# Nanobody recognition of an archaeal DUF4258 protein

The target is a DUF4258 domain-containing protein from Archaea, possibly a single domain of it.

Target sequence: MWIEILLKKINRKNITITFSPHVFDRKEYWNLDLDKIEETIKLGKIFEKKCERPNKICFQRYFGKENITYIVITRFHKEFIEVKTTWPKKGR

Starting nanobody (both chains are numbered sequentially): QVQLQESGGGLVQPGGSLRLSCAASGDLSNVFRVGWYRQAPGHQRELVAVKYSSGREVYTESVKGRFTISRDNARKMVYLQMNSLKPEDTAVYYCNARLLEPYPGGFVLVDYWGQGTQVTVSS

Predicted starting complex, target first:
């Protein structure tokens, strides 16, 4: 319910997506595909178990060509969606 | 600000080759990826080739083995070598650079585009 209300107020397909500086502090993330991260926010599914009121939303999207899933934890703001952390995992 | 200028387009026979060049100006220190896109009349602009700052390259399936993207960082140039050209490769080709730029709350990806160069493959 609260997630659906938030997603109706904010069009995730047409909003600025920002990356927290923390995303770039980890050396193991230097190979992150930022395009896939944006695609996961715009087209991915909600991973409700990792969502937290009032504005923390977790998205996930499987990329079949690479057999990899991106998990993207975001915080919704009025004018942008902030990527807080993200990681790929093998498989679905 | 980044500005991109394409050159090297033209008319070529099927089976021929062209090399597209893209001259970049401005601050390129935070480039995430460079690439080439194309748009034929009545179609959406499509990815042709991209090269990430990591060195990883991605090509659309129809050009694999025929096209090669390369980058000369010292000269601020991006290239697309196009071999074994086919009529279906006819399109306006656009140079693209995607940079990671400062923004309130962190960083954003920003796209820069050239004006395009026409490639026509015809008998």
């Amino acid at each position: 319910m609260w997630i659906e209300i938030l997603l109706k107020k904010i069009n995730r397909k047409n909003i600025t997506i920002t990356f927290s500086p923390h995303v770039f502090d980890r050396k193991e993330y230097w190979n992150l595909d930022l395009d896939k991260i944006e695609e996961t926010i715009k087209l991915g599914k909600i991973f409700e178990k990792k969502c937290e009121r009032p504005n923390k939303i977790c998205f996930q999207r499987y990329f079949g060509k690479e057999n990899i899933t991106y998990i993207v934890i975001t915080r919704f703001h009025k004018e942008f969606i902030e990527v807080k952390t993200t990681w790929p995992k093998k498989g679905r | 600000q980044v500005q991109l200028q394409e050159s090297g387009g033209g008319l070529v026979q099927p089976g021929g080759s062209l090399r597209l060049s893209c001259a970049a100006s401005g601050d390129l220190s935070n480039v995430f990826r460079v690439g080439w896109y194309r748009q034929a009349p009545g179609h959406q602009r499509e990815l042709v080739a991209v090269k990430y700052s990591s060195g990883r390259e991605v090509y659309t399936e129809s050009v694999k083995g025929r096209f090669t993207i390369s980058r000369d960082n010292a000269r601020k140039m991006v290239y697309l070598q196009m071999n074994s050209l086919k009529p279906e490769d006819t399109a306006v080709y656009y140079c693209n650079a995607r940079l990671l730029e400062p923004y309130p709350g962190g960083f954003v990806l920003v796209d820069y585009w050239g004006q395009g160069t026409q490639v026509t493959v015809s008998s």

Every structure and binding outcome described here is a computational prediction, not a measurement.

## Round 1: Arg98Tyr and Gly106Leu

With Arg98Tyr and Gly106Leu in the binder's CDR3, affinity will probably fall sharply below that of the template, the best design so far. Arg98 forms salt bridges with target Asp35 and Glu38, while Gly106 only grazes target Phe19 and Pro21. The variant cannot be placed reliably on the target. Lost charge pairing and added bulk are both plausible causes.

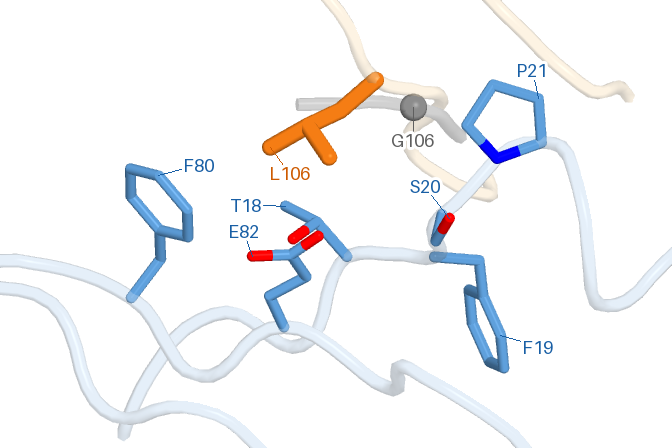
Gly106Leu near target Thr18, Phe19, Pro21 and Glu82, with the old side chain gray, the new one orange and target residues blue. Each close-up shows one of several predicted models, with close polar atoms joined by dashes; the text follows the consensus of the predictions, so the two can differ.

## Round 2: Leu100Met

Once Leu100Met is made in CDR3, the binder is predicted to grip more loosely than the template. Leucine rests against Phe24 in a target helix; with methionine, no dependable binding geometry emerges. Both are hydrophobic, so leucine's branched, less flexible shape may be what matters.

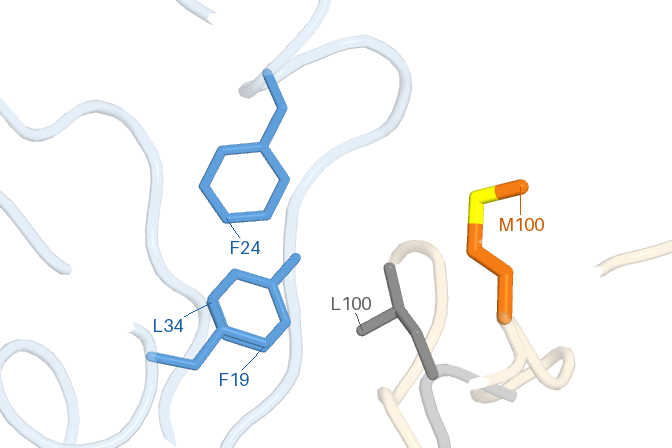
Leu100Met with target Phe19, Phe24 and Leu34.

## Round 3: Leu109Trp

Leu109Trp, also in CDR3, counts as a heavy loss for predicted binding. Leucine lies against target Phe19 and Leu34, bridging a strand and a helix. The tryptophan variant has no reliable placement, perhaps because its double ring is too large for that space.

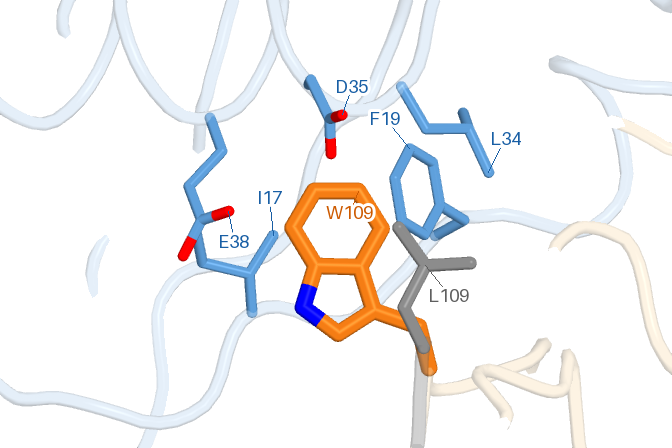
Leu109Trp with target Phe19, Leu34 and Glu38.

## Round 4: Phe32Asn and Leu109Phe

With Phe32Asn in CDR1 and Leu109Phe in CDR3, affinity will probably drop steeply. Both original residues touch target Leu34, and the variant's position on the target is uncertain. Shrinking one hydrophobic partner while enlarging the other may spoil this patch, though their effects cannot be separated.

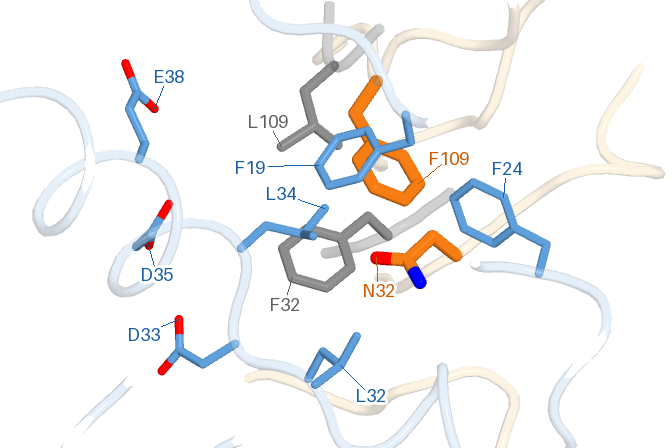
Phe32Asn and Leu109Phe around target Phe19, Leu34 and Asp35.

## Round 5: Arg98Phe

Once Arg98Phe is made, the modelled grip is far looser than the template's, and no convincing complex forms. A neutral ring cannot replace arginine's salt bridges to target Asp35 and Glu38. This single edit suggests that the acidic helix needs a positive partner here.

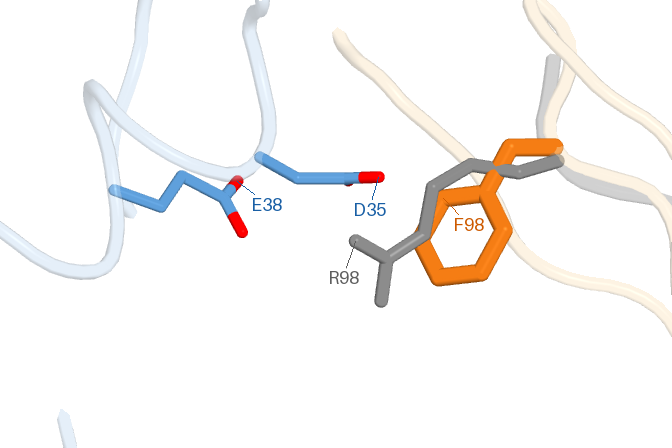
Arg98Phe near target Asp35 and Glu38, with the variant laid onto the earlier design's pose.

## Round 6: Gly106Tyr

Gly106Tyr amounts to a major setback for predicted binding. Glycine skims target Phe19 and Pro21, whereas the tyrosine variant finds no trustworthy placement. A large ring may crowd the spot where CDR3 runs alongside the target strand.

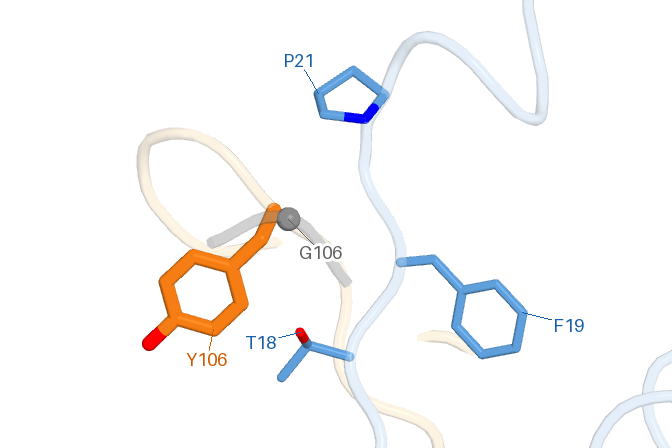
Gly106Tyr with target Thr18, Phe19 and Pro21.

## Round 7: Phe32Tyr

With Phe32Tyr in CDR1, affinity will probably rise substantially. Tyrosine keeps phenylalanine's contact with target Leu34 and adds a hydrogen bond to that residue's backbone. The added hydroxyl likely anchors a ring that already fits. This variant becomes the template.

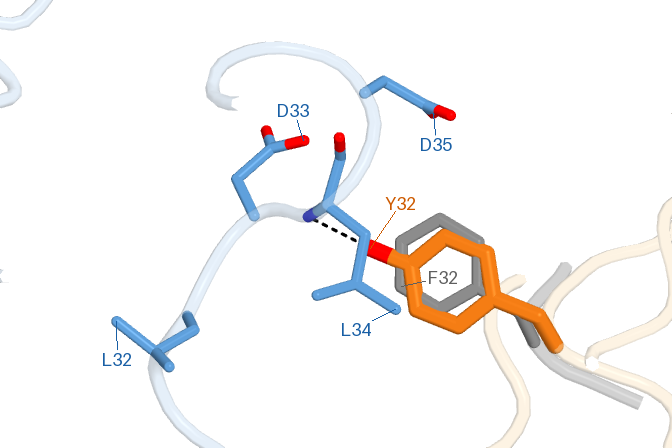
Phe32Tyr with target Asp33, Leu34 and Asp35.

## Round 8: Phe107Ile and Leu109Ile

Once Phe107Ile and Leu109Ile are made in CDR3, the binder is expected to hold more loosely than the template. Ile107 retains the backbone-to-backbone hydrogen bond with target Phe19 and the contacts with target Pro21 and Phe24. Ile109 still meets target Phe19 and Leu34 but no longer reaches Glu38.

Elsewhere, binder Tyr32 gains contact with target Tyr29 and Trp30, and binder Ser53 with Trp30. However, binder Tyr32 and Tyr52 lose their hydrogen bonds to target Leu34 and Asp35, and binder Arg56 loses its salt bridge to target Asp33. The pair seems to shift the binder at the expense of its polar anchors.

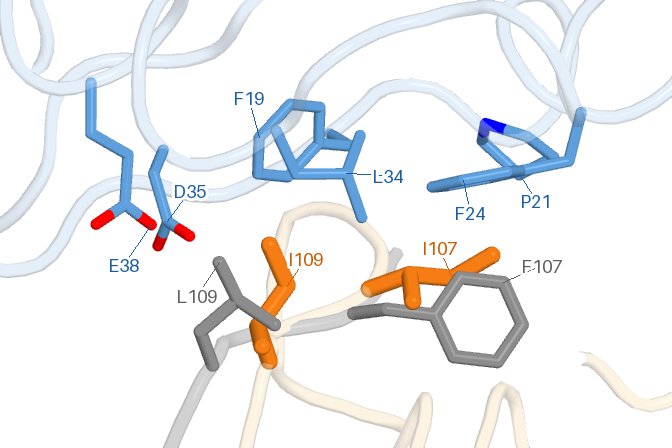
Phe107Ile and Leu109Ile with target Phe19, Pro21, Phe24 and Leu34.

## Round 9: Ser54Asn and Gly105Met

Ser54Asn in CDR2 and Gly105Met in CDR3 together count as a gain for predicted binding. Serine has no steady contact, but asparagine hydrogen-bonds to the backbone of target Trp30. Methionine replaces glycine's glancing contacts near target Phe19 to Pro21 and Glu82 with packing against target Phe80 and Glu82. Either edit could be responsible, and both enter the template.

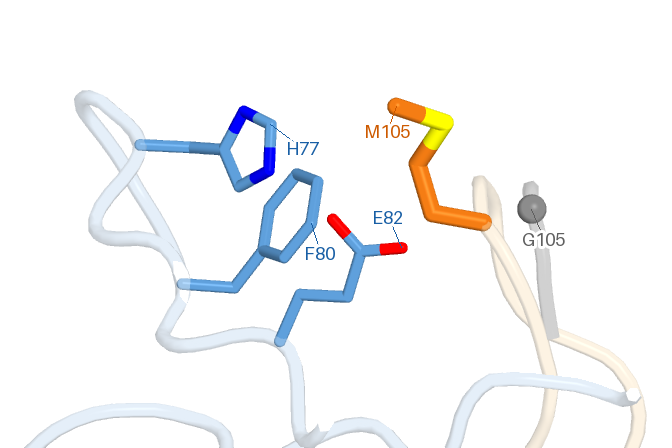
Gly105Met with target His77, Phe80 and Glu82.

## Round 10: Pro104Gln and Leu109Phe

With Pro104Gln and Leu109Phe in CDR3, affinity will probably decrease. Proline only brushes target Thr18 and Phe80, while glutamine settles against Phe80. Phe109 keeps target Phe19 and Leu34 and adds Glu38. Binder Leu100 gains target Phe19, and binder Met105 trades target Glu82 for His77. These contacts do not explain the decline, though a poorly fitting ring at 109 would agree with round 3.

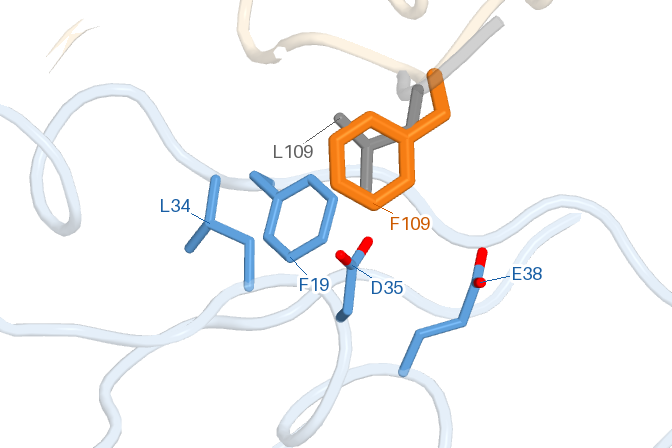
Leu109Phe with target Phe19, Leu34 and Glu38.

## Round 11: Pro104Arg and Phe107Tyr

Once Pro104Arg and Phe107Tyr are made, the predicted grip is about as tight as the template's. Arg104 forms a salt bridge with target Glu79 and leans on Phe80, and Tyr107 reproduces phenylalanine's contacts. Binder Met105 leaves target Phe80 and Glu82. The template is retained.

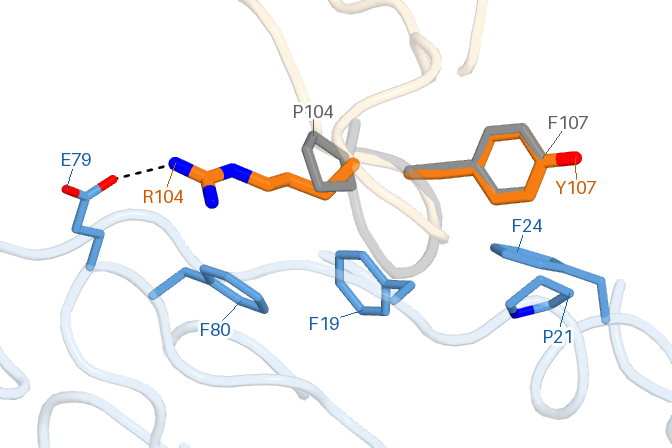
Pro104Arg and Phe107Tyr with target Phe19, Phe24, Glu79 and Phe80.

## Round 12: Pro104Arg

Pro104Arg alone is neutral for predicted binding and is not kept. Arginine again reaches target Glu79 and Phe80, while binder Met105 loses target Glu82. If the new salt bridge is exposed to water, it may barely repay the cost of ordering a long side chain.

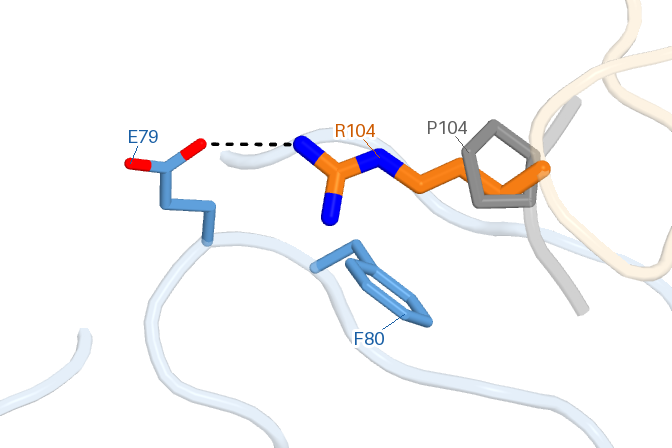
Pro104Arg with target Glu79 and Phe80.

## Round 13: Gly106Asn

With Gly106Asn, affinity will probably stay put, so the template stands. Where glycine skims the surface, asparagine hydrogen-bonds to target Thr18 and Glu82 and nestles against them and Phe19. Binder Met105 loses target Phe80 and Glu82, suggesting that these neighboring binder residues compete for space.

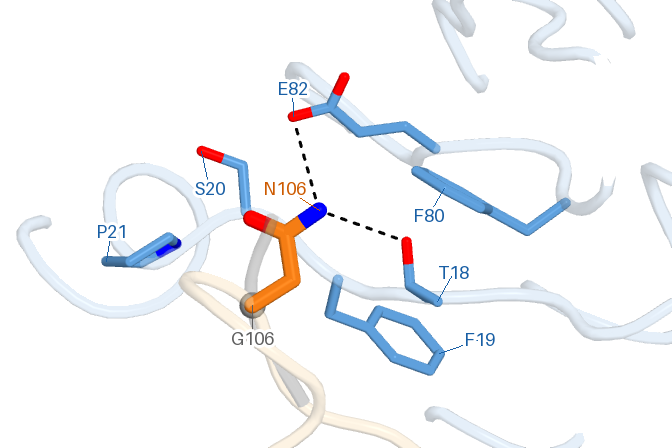
Gly106Asn with target Thr18, Phe19, Phe80 and Glu82.

## Round 14: Phe107Tyr

Once Phe107Tyr is made alone, the expected grip matches the template's, and the edit is not adopted. The backbone bond to target Phe19 and the contacts with target Pro21 and Phe24 persist, while binder Met105 loses target Glu82. Unlike the hydroxyl at binder position 32, this one finds no hydrogen-bond partner on the target.

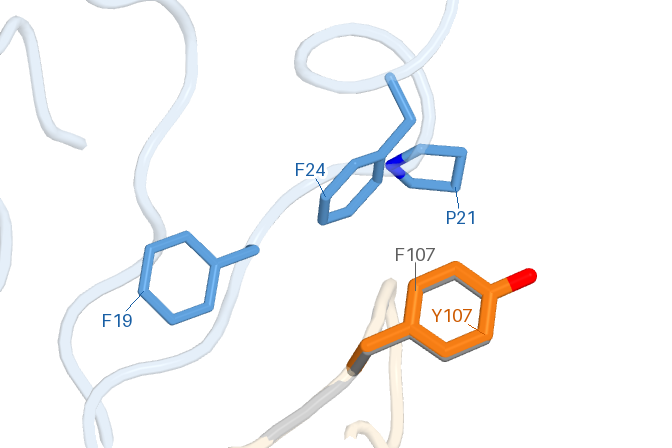
Phe107Tyr with target Phe19, Pro21 and Phe24.

## Round 15: Gly106Leu

Gly106Leu on its own counts as a loss for predicted binding. Leucine spreads across target Thr18, Phe19, Ser20, Phe80 and Glu82, and binder Met105 loses the last two. Asparagine displaces Met105 without penalty, so the likelier problem is that leucine covers polar groups without offering them hydrogen bonds.

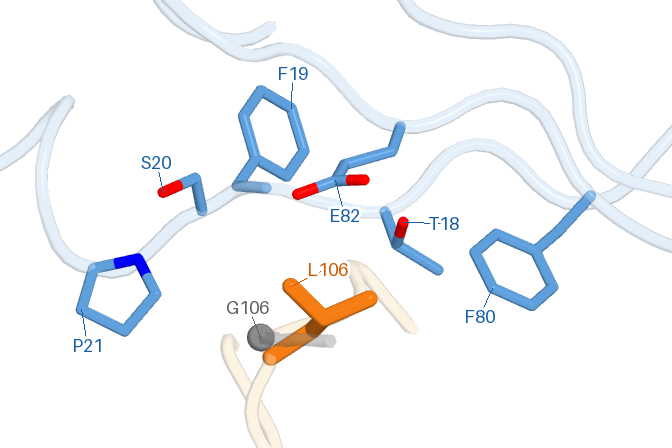
Gly106Leu with target Thr18, Phe19, Ser20, Phe80 and Glu82.

## Round 16: Tyr32Phe

With the reversion Tyr32Phe, affinity will probably decline. The ring touches target Leu34 and Asp35, but the hydrogen bond to the Leu34 backbone disappears. Binder Met105 also loses target Phe80 and Glu82. Together with round 7, this supports a real role for the hydroxyl in the models.

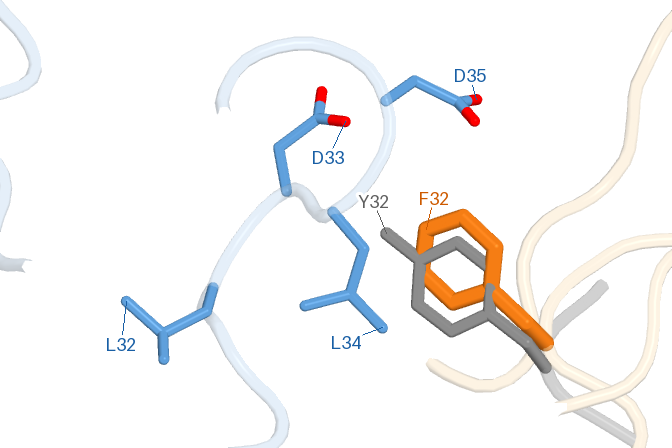
Tyr32Phe with target Asp33, Leu34 and Asp35.

## Round 17: Gly106Asn and Phe107Tyr

Once Gly106Asn and Phe107Tyr are combined, the binder is predicted to hold about as tightly as the template, which stays in place. Asn106 again bonds to target Thr18 and Glu82, Tyr107 preserves phenylalanine's contacts, and binder Met105 loses its packing. The edits appear as neutral together as they are apart.

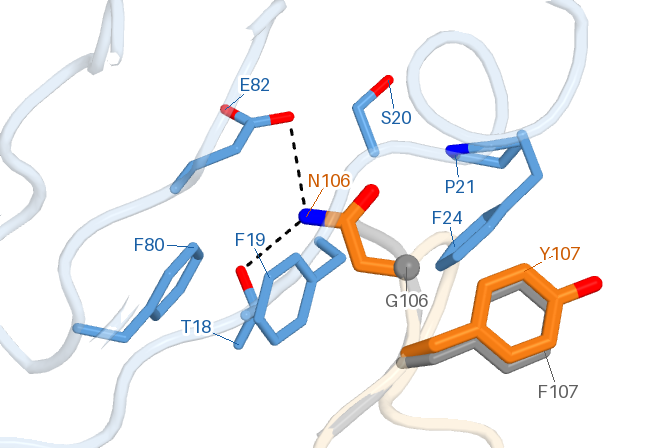
Gly106Asn and Phe107Tyr with target Thr18, Phe19, Phe24 and Glu82.

## Round 18: Leu109Thr

Leu109Thr amounts to a severe loss for predicted binding. Threonine gains a hydrogen bond to target Glu38 but gives up leucine's contacts with target Phe19 and Leu34. A small polar side chain apparently cannot make up for leaving this hydrophobic patch unfilled.

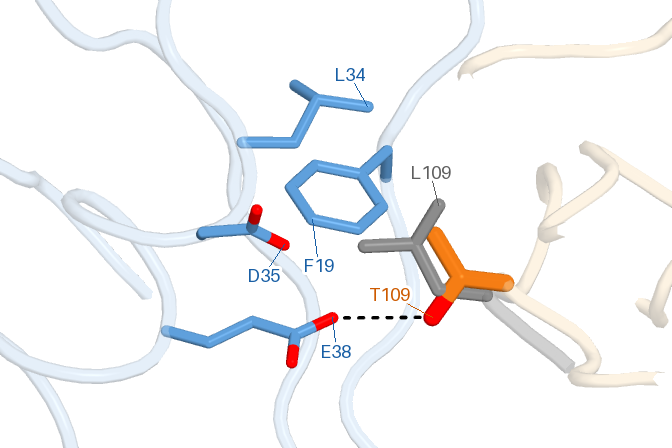
Leu109Thr with target Phe19, Leu34 and Glu38.

## Round 19: Met105Gly

With the reversion Met105Gly, affinity will probably hold steady, and the template keeps methionine. Packing against target Phe80 and Glu82 gives way to glycine's faint contacts at no evident cost. This variant retains Ser54Asn, pointing to that edit as the main source of the gain in round 9.

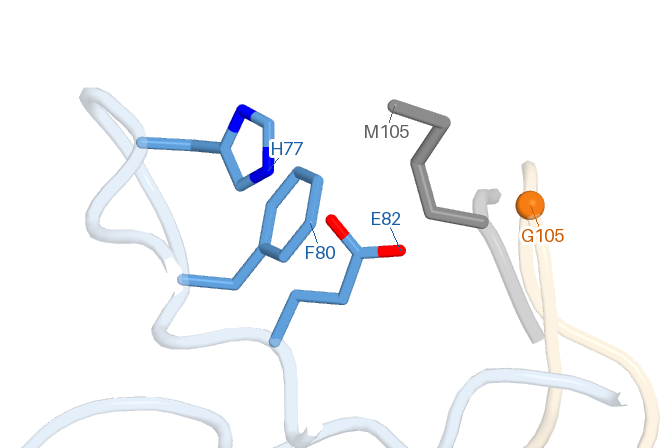
Met105Gly with target His77, Phe80 and Glu82.

## The resulting design

The best design is the round 9 template, carrying Phe32Tyr, Ser54Asn and Gly105Met. It is predicted to bind far better than the starting nanobody, with moderate confidence in its interface.

Final sequence: QVQLQESGGGLVQPGGSLRLSCAASGDLSNVYRVGWYRQAPGHQRELVAVKYSNGREVYTESVKGRFTISRDNARKMVYLQMNSLKPEDTAVYYCNARLLEPYPMGFVLVDYWGQGTQVTVSS

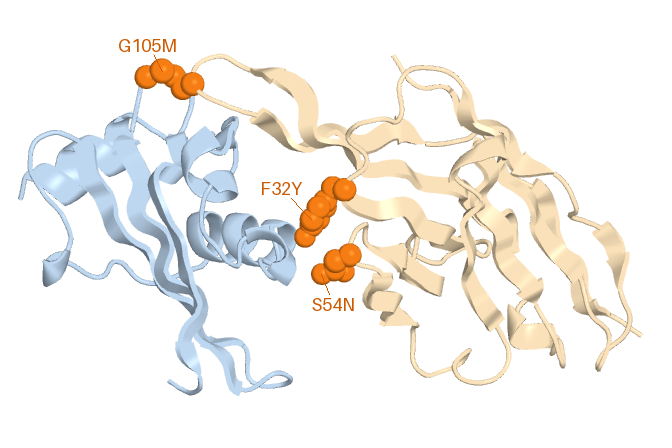
The final complex, with the target pale blue, the binder pale orange and side chains that differ from the start as orange spheres.

## What the target wants from a binder

The predictions favor a closely fitted hydrophobic center. Binder Leu109 spans target Phe19 and Leu34, and binder Leu100 meets target Phe24. At binder position 107, phenylalanine or tyrosine covers target Pro21 and Phe24 while its backbone pairs with Phe19.

Around this center, the models favor polar anchors: binder Tyr32 and Asn54 bond to the target backbone at Leu34 and Trp30, and binder Arg98 pairs with target Asp35. Binder Arg33 and Tyr52 also engage Asp35, Arg56 pairs with target Asp33, and Tyr103 rests on target Thr16, Thr18 and Phe80, though these positions are not varied. Framework Lys64 lies near target Lys65, a possible repulsion that also goes untested.

The CDR3 tip is more permissive, accepting proline or arginine at 104, glycine or methionine at 105, and glycine or asparagine at 106, with no predicted advantage from the extra contacts. The predictions disfavor an aromatic ring in place of Arg98, methionine at 100, leucine or tyrosine at 106, a larger or polar residue at 109, and removal of the Tyr32 hydroxyl.